# Mutating a nanobody against a Cytophagia sorting domain protein

Our target was a secretion system C-terminal sorting domain-containing protein from Cytophagia.

Target sequence: MFAAFSVSAQTQALANRTSTDPNEKLKVEIFPNPTSDFLNIDLSNLNLKKPQLEIRSIIGTKMAVNVEDNGPKKYKVDVQSFPRGYYLVLVRDDRSKFQQTVRFSKK

Starting nanobody, numbered sequentially along the chain: QVQLVESGGGLVQAGGSLRLSCAASGFTVSRNVMYWYRQAPGKEREWVAAIFNFDDSTEYADSVKGRFTISRDNAKNTVYLQMNSLKPEDTAVYYCYVILSGDYWGQGTQVTVSA

This is the structural model for those sequences.
């Protein structure tokens, strides 16, 4: 459906911005993916005020986790005990009305 | 506000098919992971299927794999569950579910599969 709007030099500059929705530019970064021991969650590219983090199994079950601060707006999550499979990172900030869900693979 | 409305349930003979719908409002289906769950009489609510926003992949409980298909229509903001080769064991209330700022469930739609 969404065709590229790259018809002119100005259109190419807009296409380099990669966004058809302002919320797409504000992406939660997670790594490594897949992971075996720890997942890093980087929110530093986001202008969040009071972010809340939650890890859920792929079917939506809350996972008990120890979330460690790893720098400004950066977090490290111990997933060593997680069974092999897919999981979800949910990031919410009611103050900025932000919500995004991303998937990672535990190997 | 956030609302999930299931429909399409009913009584069907074993081997038959049904298509459930979950009409969503207050959020965008295509930007979220959407789930179907079910609850059989006397049992806990159990996961059935999921469709993921980030790569359009789907996952199914082993008990329904190959028989059920989850899909969505982004223009209608609606999620579907196509249920084929139904068995009496599939008898349950089927719920649409999404995780946003909290857990949101529909009211459910009854599916009854007669022998």
């Amino acid at each position: 459906m969404f065709a590229a709007f790259s018809v002119s030099a100005q259109t190419q500059a807009l296409a380099n911005r990669t966004s058809t929705d302002p919320n797409e530019k504000l992406k939660v970064e997670i790594f490594p993916n897949p992971t075996s021991d720890f997942l890093n969650i980087d929110l530093s590219n986001l202008n969040l005020k009071k972010p809340q983090l939650e890890i859920r199994s792929i079917i939506g079950t809350k996972m008990a986790v120890n979330v460690e601060d790893n720098g400004p707006k950066k977090y490290k999550v111990d997933v060593q005990s997680f069974p092999r499979g897919y999981y979800l990172v949910l990031v919410r900030d009611d103050r900025s009305k932000f919500q995004q869900t991303v998937r990672f693979s535990k190997k | 506000q956030v609302q999930l409305v299931e429909s399409g349930g009913g009584l069907v003979q074993a081997g038959g098919s049904l298509r459930l719908s979950c009409a969503a409002s207050g959020f965008t289906v295509s930007r979220n992971v959407m789930y179907w769950y079910r609850q059989a009489p006397g049992k806990e609510r159990e996961w059935v299927a999921a469709i993921f926003n980030f790569d359009d992949s789907t996952e199914y409980a082993d008990s329904v794999k190959g028989r059920f298909t989850i899909s969505r229509d982004n223009a209608k903001n609606t999620v579907y569950l196509q249920m084929n080769s139904l068995k009496p064991e599939d008898t349950a209330v089927y719920y649409c579910y999404v995780i946003l700022s909290g857990d949101y469930w529909g009211q459910g739609t009854q599916v009854t599969v007669s022998a």

Every structure and binding outcome here was predicted by computer rather than measured.

## 1. F54Q and D103Q

For F54Q with D103Q, predicted binding was far lower than for the starting design. The binder's Phe54, in CDR2, had packed against target Leu88, Val102 and Arg103, while its Asp103, in CDR3, formed a salt bridge with target Arg56. Glutamine offers neither a ring nor a charge, and no reliable pose emerged, so either loss could have mattered.

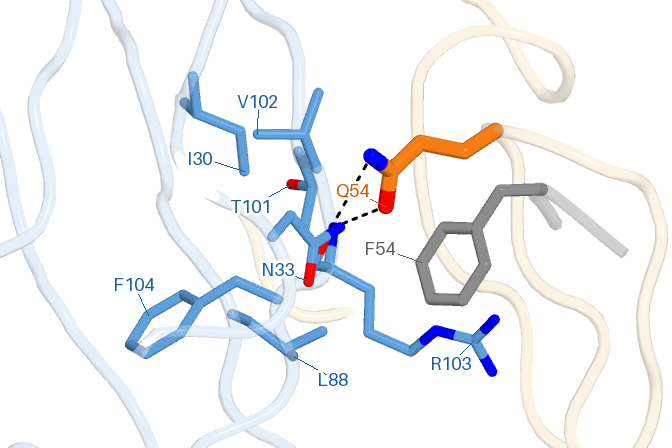
F54Q near target Leu88, Val102 and Arg103, with the old side chain gray, the new one orange and target residues blue. These views use one predicted model apiece and draw its polar contacts as dashes; a bond that most other predictions lack is treated as absent in the text.

## 2. Y35R and L100I

Y35R with L100I likely made a much looser binder than the running best. In CDR1, Tyr35 had packed against target Ile58 and Ile59 and hydrogen-bonded to the Ile58 backbone, whereas CDR3's Leu100 only grazed the target. This candidate could not be placed confidently. A charge beside two isoleucines is the natural suspect, though the mutations came together.

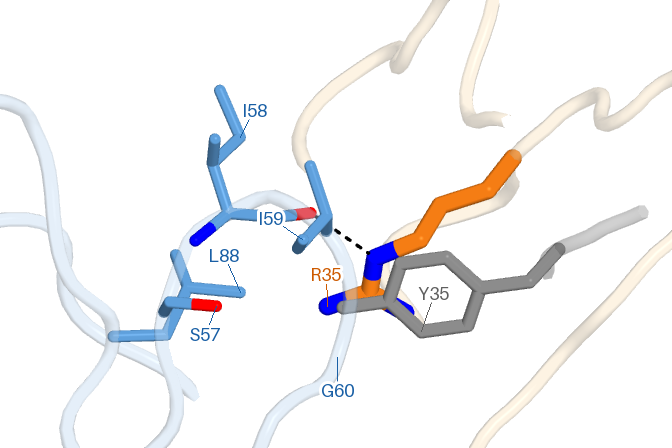
Y35R beside target Ile58, Ile59 and Gly60.

## 3. Y35W

Note that Y35W was expected to strengthen the complex, and it became the running best. Tryptophan hydrogen-bonded to the backbone of both target Ile58 and Ile59, and packed against Ile59, Gly60 and Leu88. The binder's Phe54 also gained contact with target Thr101. A ring bearing a hydrogen-bond donor seemed to suit this mix of greasy side chains and exposed backbone.

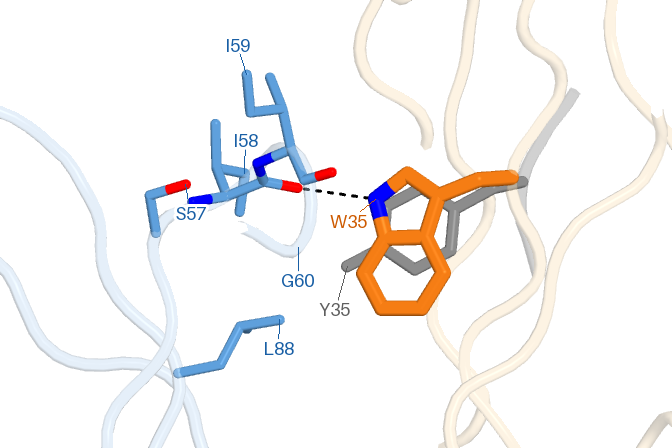
Y35W with target Ile58, Ile59, Gly60 and Leu88.

## 4. L100E

Judged against the running best, the L100E candidate's predicted hold was firmer, so we carry it forward. The binder's Leu100 had by now made a backbone hydrogen bond to target Arg92, yet glutamate merely brushed Arg92 and Gln99. Opposite charges might have helped, but the contacts did not explain the gain.

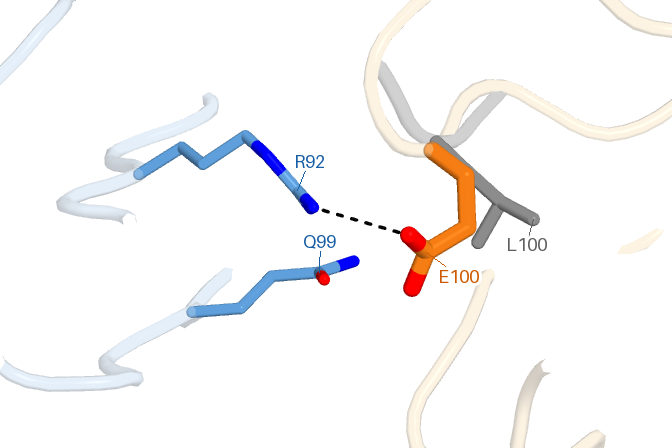
L100E near target Arg92 and Gln99.

## 5. W35Y and S101R

The candidate with W35Y and S101R behaved as an improved binder in the prediction, becoming the running best. The restored tyrosine hydrogen-bonded to the target backbone at Ile58 and Gly60 and packed along Ile58 to Gly60. In CDR3, Ser101 had scarcely reached target Arg92, while the longer arginine lay against it and formed a salt bridge with target Asp94. That pairing plausibly helped, although neither mutation was tested alone.

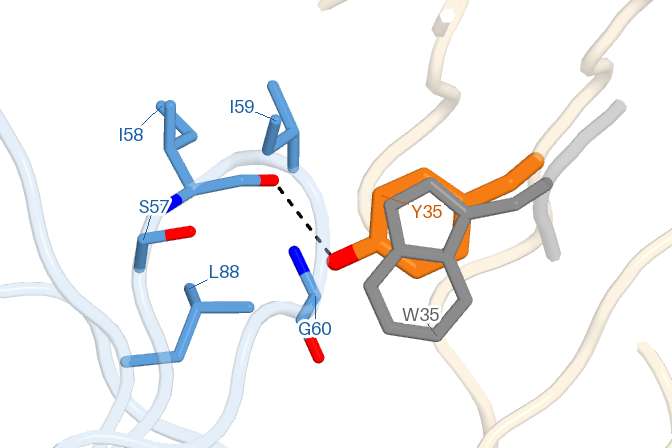
W35Y beside target Ile58, Ile59 and Gly60.

## 6. I99Y

For I99Y, predicted binding was lower than for the running best. The binder's Ile99, in CDR3, had packed against target Arg56, Gly60 and Leu90. Tyrosine gave up Gly60 but reached target Glu54, hydrogen-bonding to it. In this version of the loop, that exchange apparently did not pay.

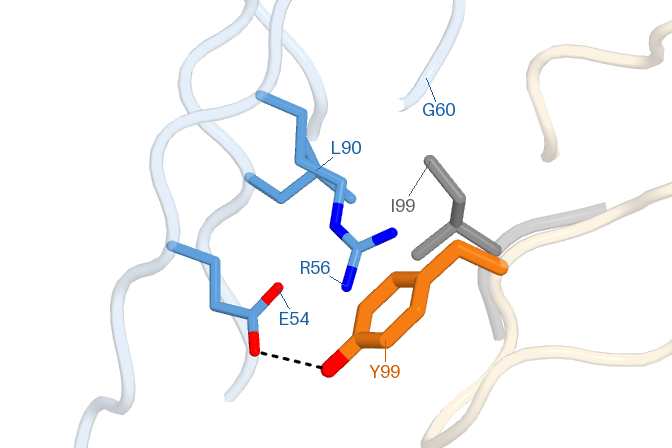
I99Y among target Glu54, Arg56, Gly60 and Leu90.

## 7. F52L and T58I

F52L with T58I likely loosened binding greatly. Both sit in CDR2. Leucine still touched target Ile58, as phenylalanine had, and the binder's position 58 made no lasting contact either way. The binder's Phe54, however, lost target Thr101, hinting that the loop sat less well.

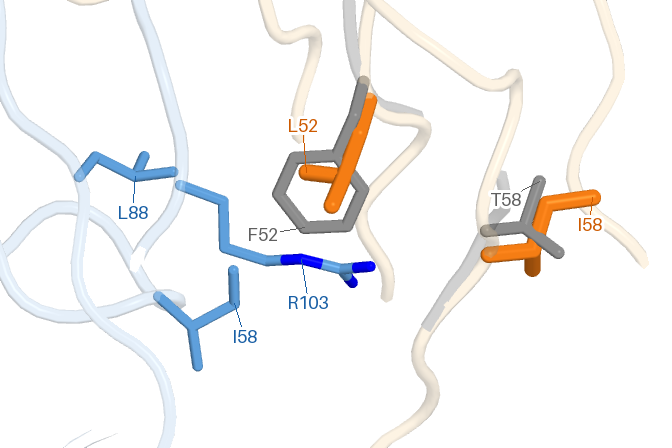
F52L and T58I, with target Ile58, Leu88 and Arg103.

## 8. F54W and Y97R

F54W with Y97R was expected to weaken the complex severely. Tryptophan kept the packing against target Leu88, Thr101 and Arg103. But CDR3's Tyr97 had hydrogen-bonded to target Arg56 and the Gly60 backbone, and arginine instead put positive charge beside Arg56. Repulsion may have contributed. The binder's Asp55 also lost its salt bridge to target Arg103, although its Glu100 gained contacts.

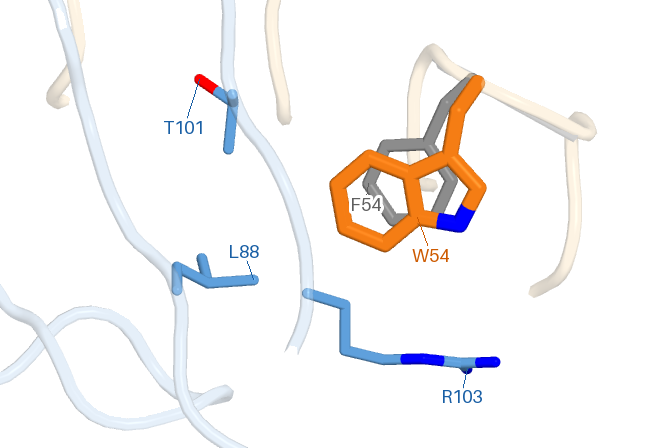
F54W with target Leu88, Thr101 and Arg103, the old binder overlaid on the new pose.

## 9. N32R and F52L

Against the running best, the predicted hold of N32R with F52L was far looser. In CDR1, Asn32's hydrogen bond to target Gln99 became simple packing. The binder's Leu52 touched target Ile58 and Arg103, while its Phe54 left Leu88. New contacts elsewhere apparently did not compensate, and we cannot yet divide the blame.

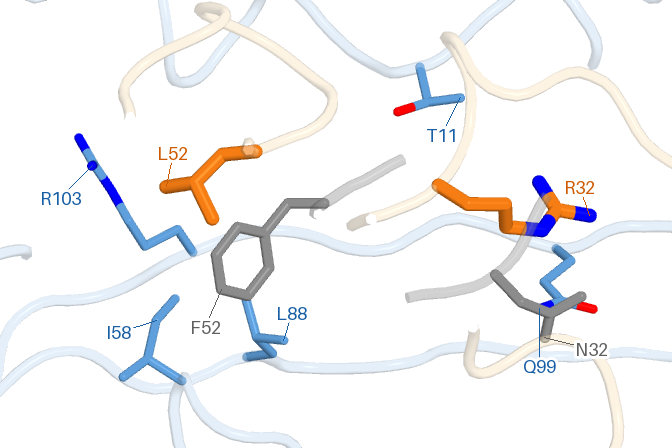
N32R and F52L, with target Ile58, Leu88, Gln99 and Arg103.

## 10. F52L

F52L alone behaved as a badly compromised binder in the prediction. Leucine kept contact with target Ile58, but the binder's Phe54 lost target Leu88 and Thr101, and its Arg101 lost the bridge to Asp94. The ring at 52 probably helped seat its neighbors, and its removal could account for both earlier F52L results.

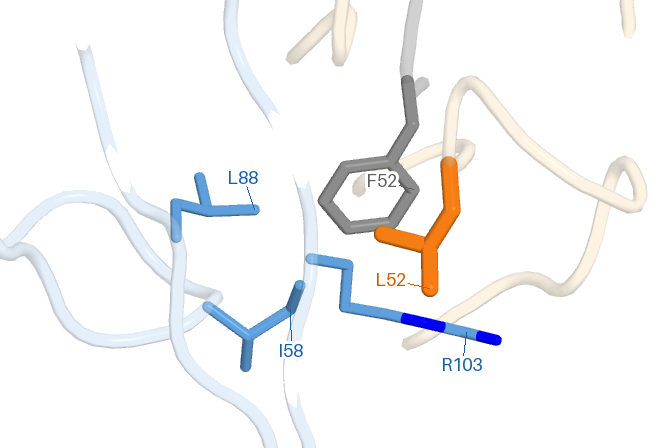
F52L with target Ile58, Leu88 and Arg103.

## 11. Y35E and F54L

For Y35E with F54L, predicted binding was far lower. Glutamate lost tyrosine's backbone hydrogen bonds and only skimmed target Ile58. Leucine left the target's Leu88, Thr101 and Arg103 for Gln100, and CDR3 lost contacts too. Removing both rings seemed to unsettle the whole interface.

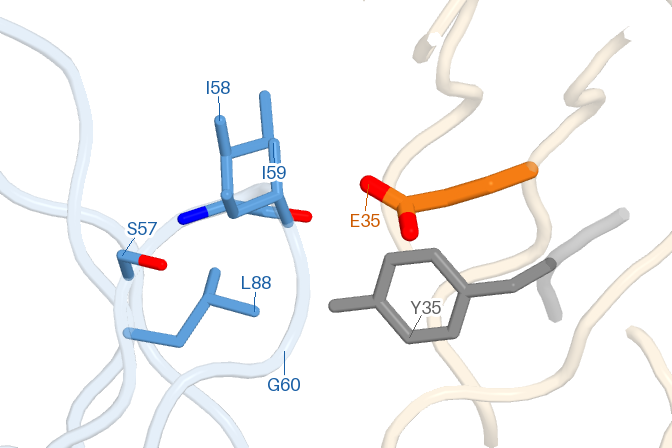
Y35E beside target Ile58, Ile59 and Gly60.

## 12. Y35M

Y35M likely made a much looser binder. Methionine, which cannot replace tyrosine's hydroxyl, made only glancing contact with target Ile58 and Leu88. The pose shifted, and the binder's Phe54 lost its packing. With this mutation isolated, we can infer that hydrophobicity alone was not enough at position 35.

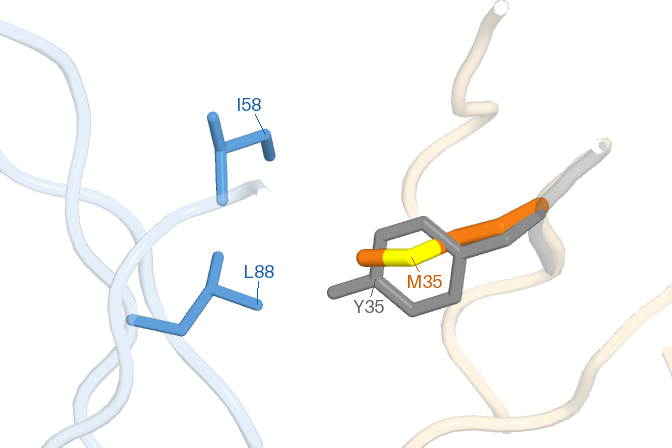
Y35M with target Ile58 and Leu88, the old binder overlaid on the new pose.

## 13. F52P

Note that F52P was expected to weaken the complex greatly. The binder's Phe52 had rested on target Ile58, and proline kept no steady contact. Like leucine, it lacks the broad aromatic face, and it may also have distorted CDR2.

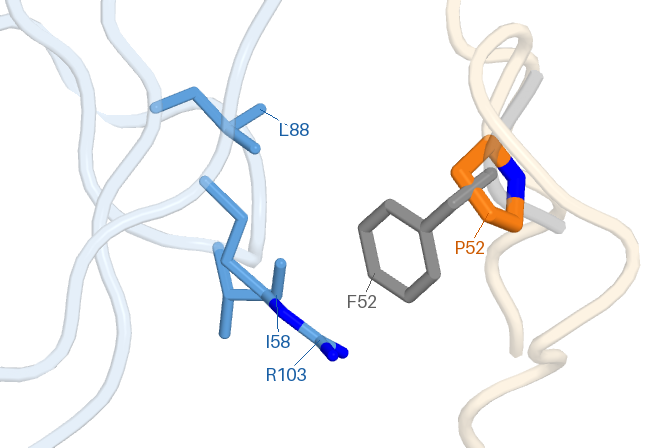
F52P with target Ile58, Leu88 and Arg103.

## 14. D55Y and S57G

Judged against the running best, D55Y with S57G had a far looser predicted hold. In CDR2, Asp55's salt bridge to target Arg103 vanished, and tyrosine met target Leu14 in a shifted pose. Glycine lost Ser57's faint contact with Arg103. The missing charge seemed the likelier cause.

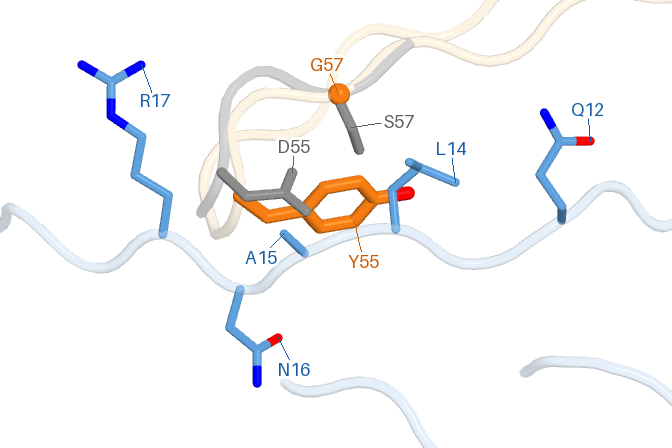
D55Y and S57G near target Leu14, Ala15 and Asn16, the old binder overlaid on the new pose.

## 15. I99Y and E100G

The candidate with I99Y and E100G behaved as an improved binder in the prediction, and became the running best. This time tyrosine packed against target Arg56, Gly60 and Leu90, as isoleucine had. Glutamate had grazed target Gln99, and glycine lightly touched Glu54, Leu90 and Arg92. Remember that I99Y alone fared worse. Glycine may have freed the loop to seat the ring, or helped in its own right, since it was never tested separately.

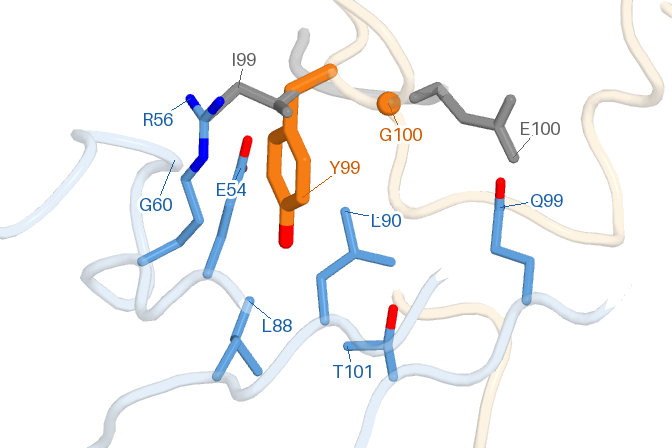
I99Y and E100G, with target Glu54, Arg56, Gly60 and Leu90.

## 16. Y97D

For Y97D, predicted binding was far lower, with no dependable pose. The binder's Tyr97 had hydrogen-bonded to target Arg56. Aspartate complements that charge but is much shorter, so tyrosine's reach and bulk probably mattered more.

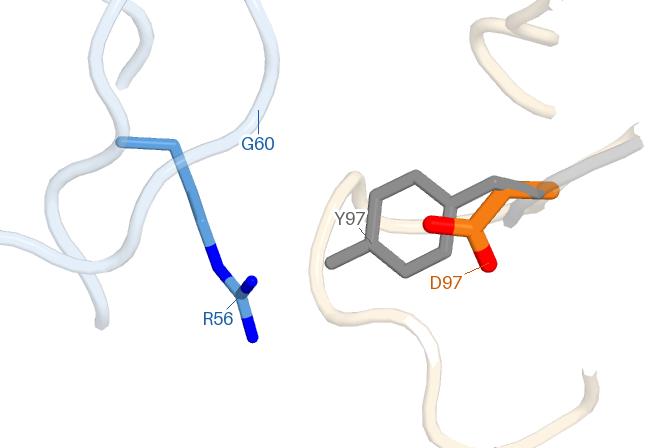
Y97D near target Arg56 and Gly60, the candidate overlaid on the earlier pose.

## 17. S57P and Y99H

S57P with Y99H likely loosened binding greatly, and the pose became uncertain. The binder's Ser57 had hardly touched target Arg103, while its Tyr99 covered Arg56, Gly60 and Leu90. Proline could have strained CDR2, or the smaller, more polar histidine could have packed poorly.

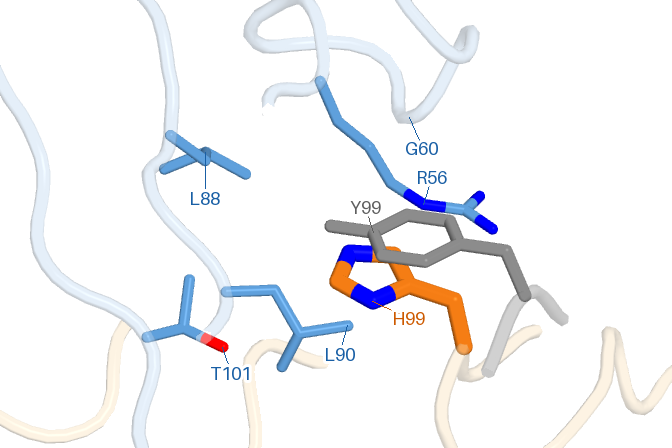
Y99H with target Arg56, Gly60 and Leu90.

## 18. D55S

D55S was expected to weaken the complex severely, and it gave no trustworthy pose. Short, neutral serine could not preserve the binder's salt bridge to target Arg103. Because this mutation stood alone, it suggested that the pairing was an anchor.

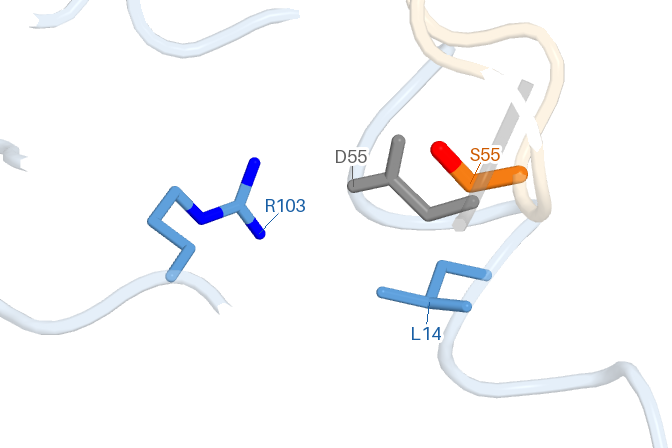
D55S with target Leu14 and Arg103, the candidate overlaid on the earlier pose.

## What this target wants

The best design overall was candidate 15, with a confidently modelled interface and far better predicted binding than the start. Its net mutations were I99Y, L100G and S101R.

Final sequence: QVQLVESGGGLVQAGGSLRLSCAASGFTVSRNVMYWYRQAPGKEREWVAAIFNFDDSTEYADSVKGRFTISRDNAKNTVYLQMNSLKPEDTAVYYCYVYGRGDYWGQGTQVTVSA

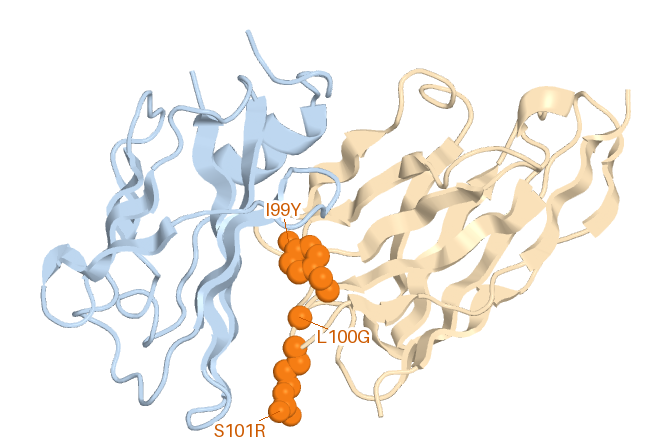
The final complex, with the target pale blue, the binder pale orange and side chains that differ from the start as orange spheres.

The predictions favored aromatic rings over the target's hydrophobic patch. Binder position 35 needed a ring that could also hydrogen-bond to the target backbone from Ile58 to Gly60, either tyrosine or tryptophan. Framework Tyr37 and Trp47, never varied, met target Ile59. The binder's Phe52 covered target Ile58 and Leu88, and its Phe54 covered Leu88, Thr101 and Arg103, though position 54 was never mutated alone.

Around that patch, the predictions favored matched polar partners: binder Asp55 with target Arg103, binder Tyr97 and Asp103 with target Arg56, and binder Arg101 with target Asp94. The evidence was most direct for Asp55 and Tyr97. Tyrosine at binder position 99, over target Leu90, was favored with glycine beside it, but not with glutamate.

So, on these predictions, avoid giving up the rings at binder positions 35, 52 and 97, removing the charge at 55, or, more tentatively, placing a positive charge beside target Arg56.